Interviewer: The target is a cytotoxin from Chloroflexota, possibly a single domain of it, and the binder is a nanobody, numbered sequentially along its chain.

Target: MKFRPIQTFWKAYADLPADIKEQARVAFRRFQDGVEHPPFHPLLRIRKMQGHSDIWEGHVNLQYVFTFHIEYDSETGEPTYIFRNIGTHDIYRRP

Starting design: DVQLQASGGGSVQAGGSLRLSCVASQNIDFLLSVGWYRQVPGSQRERVALIDDGKTTYAGSVEGRFTISRDNAKNSIYLQMNNLKPEDSAVYYCRAEWLTAYWGQGTQVTVSS

Predicted complex (target, then binder):
């Protein structure tokens, strides 16, 4: 499994405004494409979060972001992207 | 984890109709695609109907007879099957995908001549 959202992510996604959910779906397709065919789409603005070891952020739009970390299979080196949270920049307090 | 529970299968005479339901355990708005597949024992699962990013597609063998729909308020995915033929007999599975695929348990559809 290359992608695994955690419960926090699911709950946060469910609470998003409808138009933001649609924009998030576009962002997730871009993310998947960037994993399969590097590099990531520039509009995702993928970067490592300041103050957090191994937590990354990506962007749905200017106001909405999502967070993830990466786990690697010890035998194959295959990455699994663990989606942690999504919302406004307030999620930086609980990435 | 999204868990899917399919239901609505049964036995029907050729020319009849059935409506399959698939209920998700969580909000389904995030799902990039949803679909129905079917499998006859000893064969590979075949895609029957798909909603992907708002675009609906059907296998040629069911086009015009089957209609897929989703109701996000009920966390449900449906397959309306009309003018059923014996060739439509199979176990039907719902599938949902957000970067990772989730499968329902199958529901048996049997169409008699």

How does this design sit on the target?

Designer: It has no reliably predicted placement. Every structure and outcome here comes from computation, with nothing measured in an experiment.

Interviewer: The first step is K55R, in the binder's CDR2 loop. What happens?

Designer: Predicted affinity is essentially unchanged. Arginine keeps lysine's positive charge, and with either residue the nanobody's position stays uncertain.

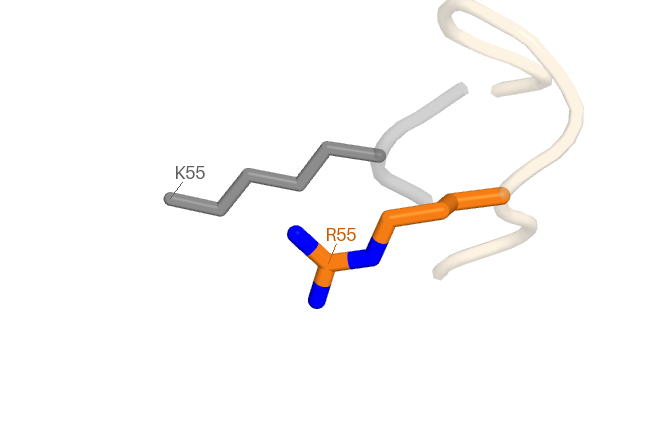
K55R, with no target residue near enough to draw; close-ups show the old side chain in gray, the new one in orange and target residues in blue. These views use one predicted model apiece and draw its polar contacts as dashes; the text counts only contacts that most of the models share.

Interviewer: What about D53T, in the same loop?

Designer: It is computed to be neutral. Threonine removes a negative charge and only grazes the target's R25 and R29. We keep the starting sequence as the working design.

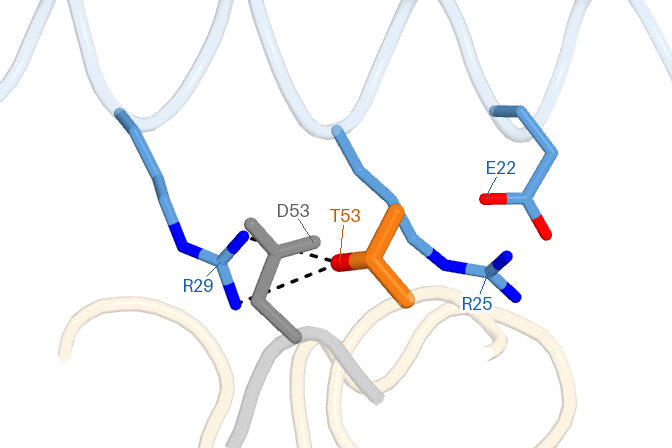
D53T with target residues E22, R25 and R29.

Interviewer: And N27V, in CDR1?

Designer: Expected binding stays about level. Trading a polar amide for a small hydrophobic branch leaves the placement unresolved, so there are no contacts to interpret.

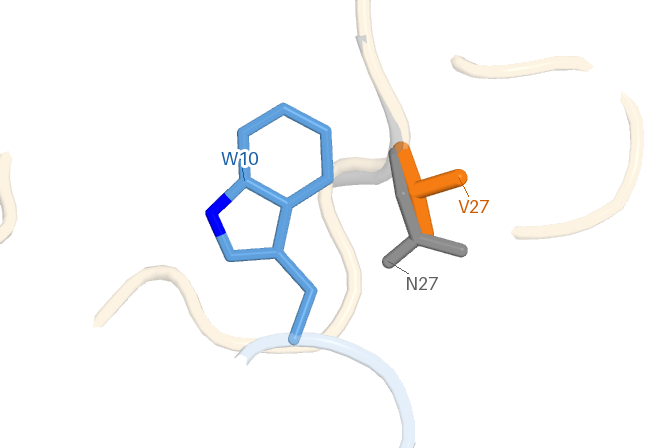
N27V with the target's W10, the old binder laid onto the new pose.

Interviewer: Next door is Q26E.

Designer: That makes no real difference to predicted affinity. Glutamate adds a negative charge with much the same shape, and still no dependable pose emerges.

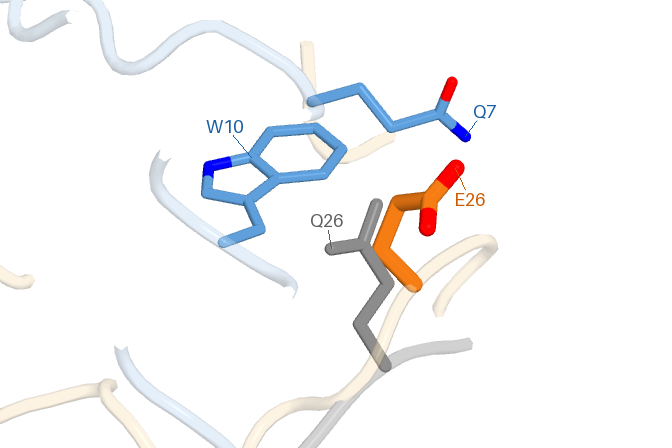
Q26E with target residues Q7 and W10.

Interviewer: How does T100S, in CDR3, fare?

Designer: It is expected to bind about as well as the start. Serine hydrogen-bonds to the backbone of the target's F3, in a strand, but this brings no clear benefit and is not kept.

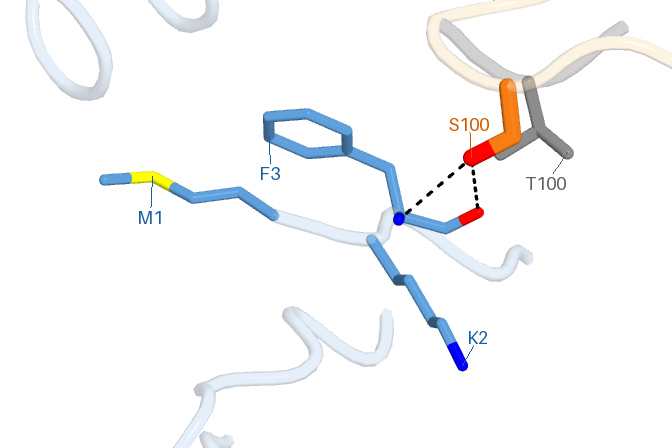
T100S with target residues M1, K2 and F3.

Interviewer: Back in CDR1, what does F30M do?

Designer: Predicted affinity increases greatly. The previously unplaced binder now settles, with M30 against the target's P5 and the helical residues F9, W10, Y13 and F28. A flexible methionine probably fits among these rings more easily than a rigid phenylalanine. F30M enters the working design.

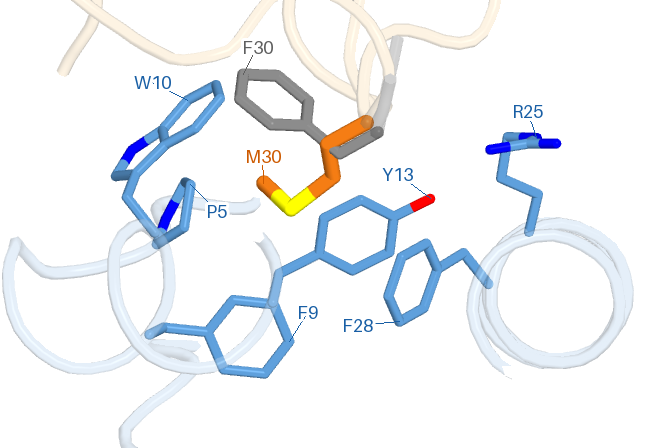
F30M with target residues P5, F9, W10, Y13, R25 and F28.

Interviewer: Then comes a pair, L32S/Y102F, in CDR1 and CDR3.

Designer: This variant is expected to be a far weaker binder. In the working design, L32 rests against the target's R25 and R29, while Y102 only brushes its F3, P5 and W10. With both changed, the pose becomes uncertain. This step alone cannot say which substitution is responsible.

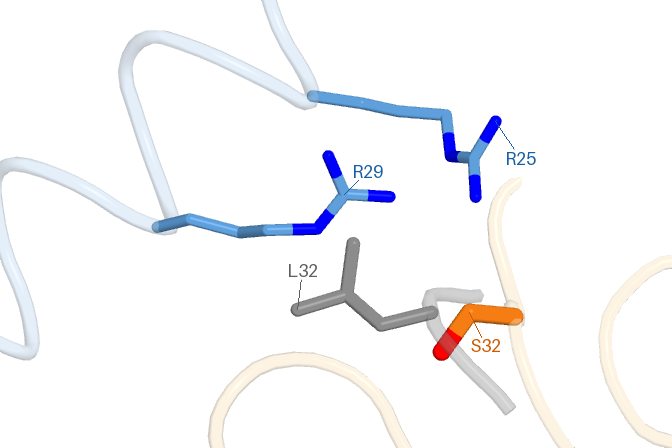
L32S, from the L32S/Y102F pair, with target residues R25 and R29.

Interviewer: And L32S by itself?

Designer: It is computed to be highly unfavorable, and again the placement is lost, so it needs no help from Y102F to do the damage. Arginine has a hydrocarbon stem beneath its charged tip. Leucine can lie along the stems of the target's R25 and R29, whereas serine is probably too short and polar.

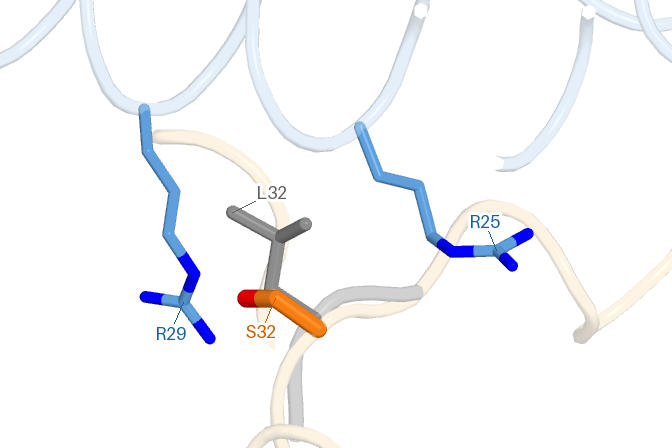
L32S with target residues R25 and R29, the variant laid onto the earlier design's pose.

Interviewer: What about L99N, in CDR3?

Designer: Predicted affinity decreases sharply. L99 nestles against the target's F3, F28 and Q32, and with asparagine no reliable pose remains. The two side chains are similar in size, which suggests that a polar amide suits this aromatic surface poorly.

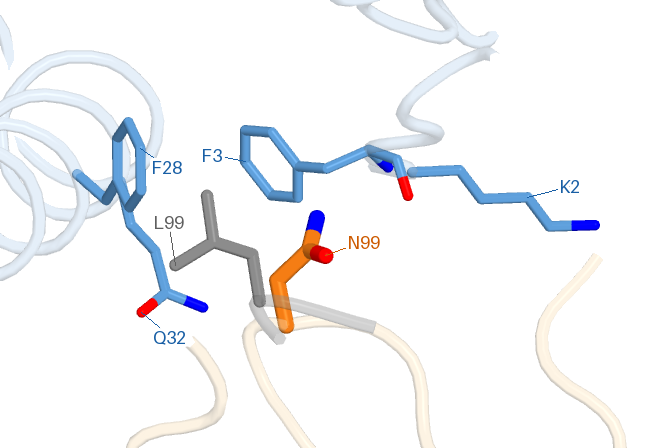
L99N with target residues K2, F3, F28 and Q32, the variant laid onto the earlier design's pose.

Interviewer: How about D53Q/L99V?

Designer: Together they are computed to be very unfavorable. D53 has only a glancing contact with the target's R29, L99 has the packing just described, and the variant cannot be placed with confidence. Valine may lack leucine's reach, but the lost charge at 53 could also matter.

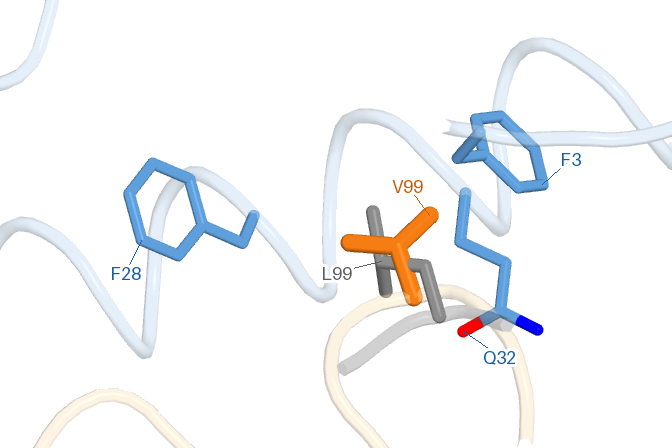
L99V, from the D53Q/L99V pair, with target residues F3, F28 and Q32.

Interviewer: Position 30 changes again, with M30W.

Designer: The result is expected to be a weaker binder. Tryptophan still meets the target's P5, W10 and Y13, but misses F9 and F28. The binder also loses V2's packing on W10, Q26's hydrogen bond to Q7 and D29's salt bridge to K21, although its D53 gains a salt bridge to R25. As with phenylalanine, a rigid ring seems to fit less well, so methionine stays.

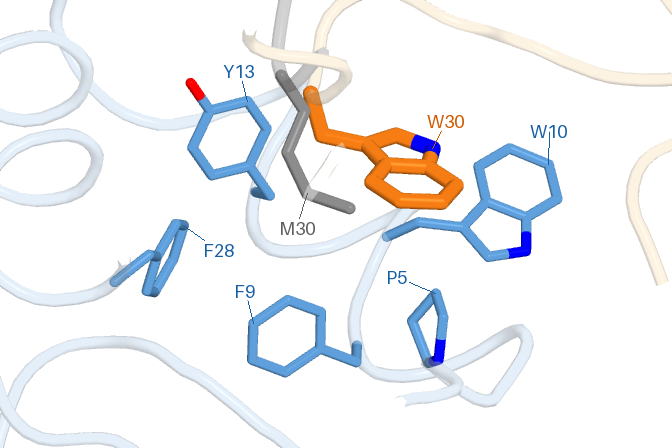
M30W with target residues P5, F9, W10, Y13 and F28.

Interviewer: What does T100D do?

Designer: Predicted affinity increases. Threonine hydrogen-bonds to the backbone of the target's F3. Aspartate keeps that bond, adds one to the backbone of K2 and lies against M1 and K2. Its carboxylate is a good acceptor for backbone NH groups, and may hold this strand better than the hydroxyl of threonine or serine. T100D is carried forward.

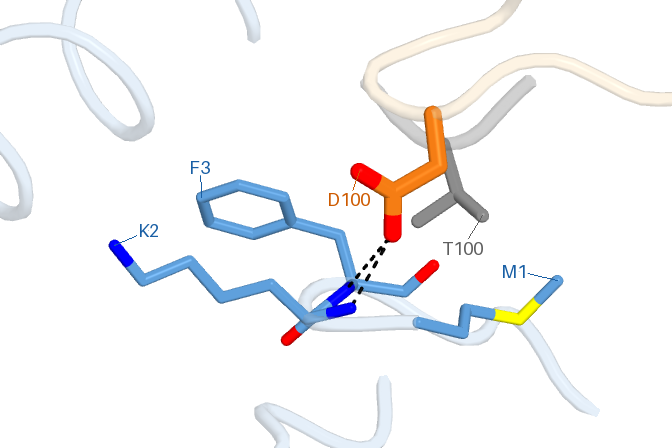
T100D with target residues M1, K2 and F3.

Interviewer: And D29N, in CDR1?

Designer: That gives a much weaker predicted binder. D29 leans on the target's K21 and forms a salt bridge with it. Asparagine loses both interactions, and instead makes a hydrogen bond from its backbone to the target's R25. Since the shape hardly changes, the negative charge is likely what counts beside this basic helix.

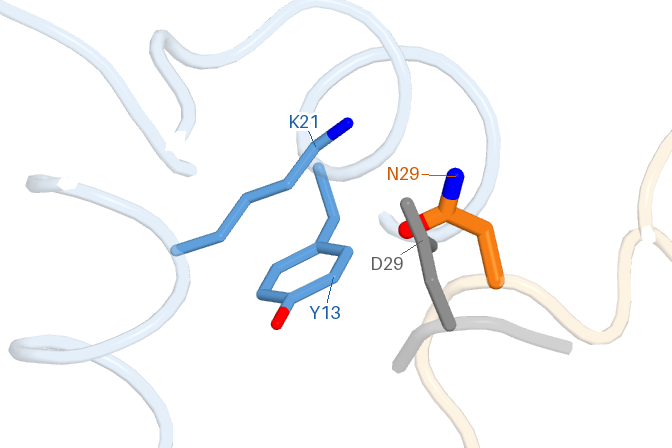
D29N with target residues Y13 and K21.

Interviewer: What happens with L99F?

Designer: It is computed to be strongly unfavorable. Phenylalanine keeps leucine's contacts with the target's F3, F28 and Q32, including the backbone hydrogen bond to Q32, and also reaches F83. Elsewhere, the binder's L32 gains contact with F28, while D100 slips off K2. These contacts do not explain so large a drop, though the ring may be too bulky here.

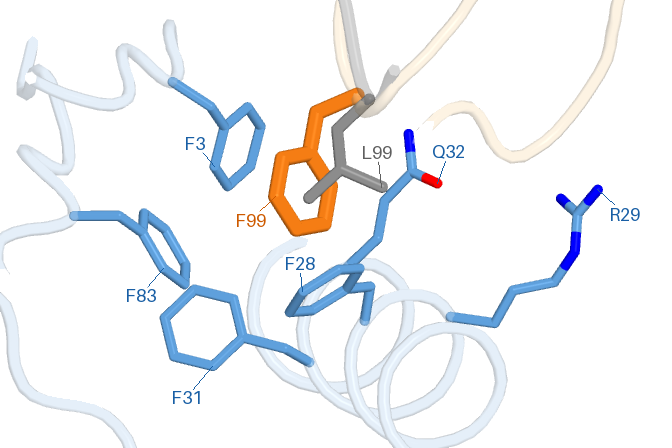
L99F with target residues F3, F28, R29, F31, Q32 and F83.

Interviewer: How does Q26M fare?

Designer: Predicted affinity decreases. Both side chains lie against the target's W10, but methionine loses glutamine's hydrogen bond to Q7. The binder's V2 also leaves W10 and M30 leaves F28, outweighing, it seems, new contacts of W98 with the target's R4 and L99 with its F83. This position may need a polar tip as well as packing.

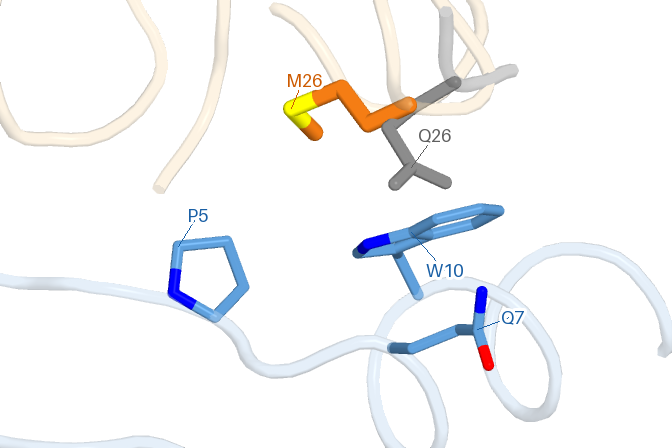
Q26M with target residues P5, Q7 and W10.

Interviewer: What about L31M/G54K, spanning CDR1 and CDR2?

Designer: The pair is computed to be favorable and joins the working design. Methionine sits against the target's W10, as leucine did, and position 54 has no consistent target contact as glycine or lysine. The backbone of the binder's L32 gains a hydrogen bond to the target's R29, perhaps through a small loop adjustment. Neither substitution is tested alone, so neither can take the credit.

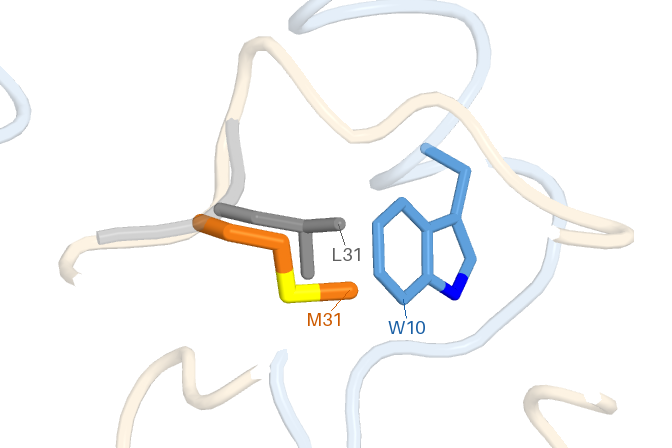
L31M, from the L31M/G54K pair, with the target's W10.

Interviewer: And L32H/L99F?

Designer: Expected affinity falls steeply. H32 still touches the target's R29, but loses leucine's packing on R25 and the backbone hydrogen bond to R29. F99 meets the same target residues as L99, now including F83, yet drops the hydrogen bond to Q32. The binder's D100 also stops packing against K2 and F3. L99F is already very unfavorable alone in an earlier working design, so histidine's share is unclear.

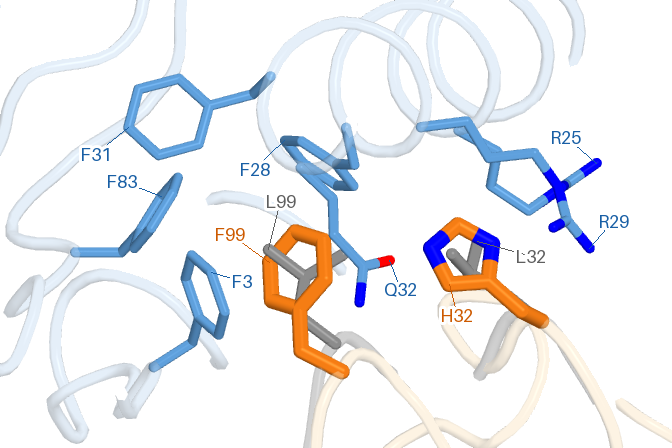
L32H/L99F with target residues F3, R25, F28, R29, F31, Q32 and F83.

Interviewer: What does Y102W do?

Designer: Predicted affinity hardly moves. Tyrosine skims the target's F3, P5 and W10, and tryptophan skims only W10, while the backbone of the binder's D29 gains a hydrogen bond to the target's Y13. Position 102 appears peripheral, and tyrosine stays.

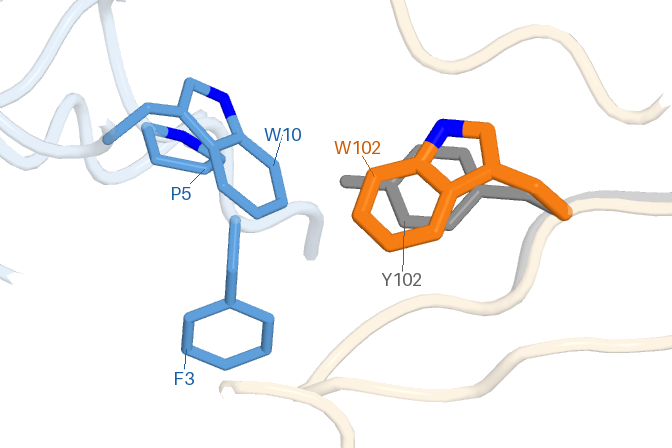
Y102W with target residues F3, P5 and W10.

Interviewer: Which design comes out best overall?

Designer: The one carrying F30M/L31M/G54K/T100D. It is expected to be a far stronger binder than the start, with moderate confidence in the modelled interface.

Its sequence is: DVQLQASGGGSVQAGGSLRLSCVASQNIDMMLSVGWYRQVPGSQRERVALIDDKKTTYAGSVEGRFTISRDNAKNSIYLQMNNLKPEDSAVYYCRAEWLDAYWGQGTQVTVSS

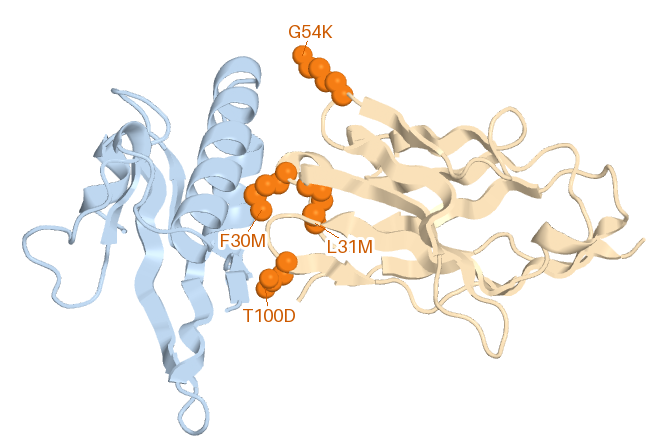
The whole final complex, with the target in pale blue, the binder in pale orange and side chains that differ from the start as orange spheres.

Interviewer: So what does this target want from a binder?

Designer: The predictions favor hydrophobic side chains of the right shape on its aromatic surface. That means flexible methionine at binder position 30, among the target's P5, F9, W10, Y13 and F28, and leucine at 99, against F3, F28, Q32 and F83. The binder's W98, never varied, covers much of the same surface, while its V2, Q26 and M31 gather around the target's W10.

Around that core, they favor acidic and polar partners. The binder's D29 forms salt bridges with the target's K21 and R25, and D52, also never varied, forms one with R29. Leucine at binder position 32 lies along those arginines, Q26 hydrogen-bonds to the target's Q7, and aspartate at 100 holds the strand backbone at F3.

The changes computed to be unfavorable are the ones to avoid: aromatic rings at 30 or 99, asparagine at 99, serine at 32, and removing the charge at 29 or the polar tip at 26.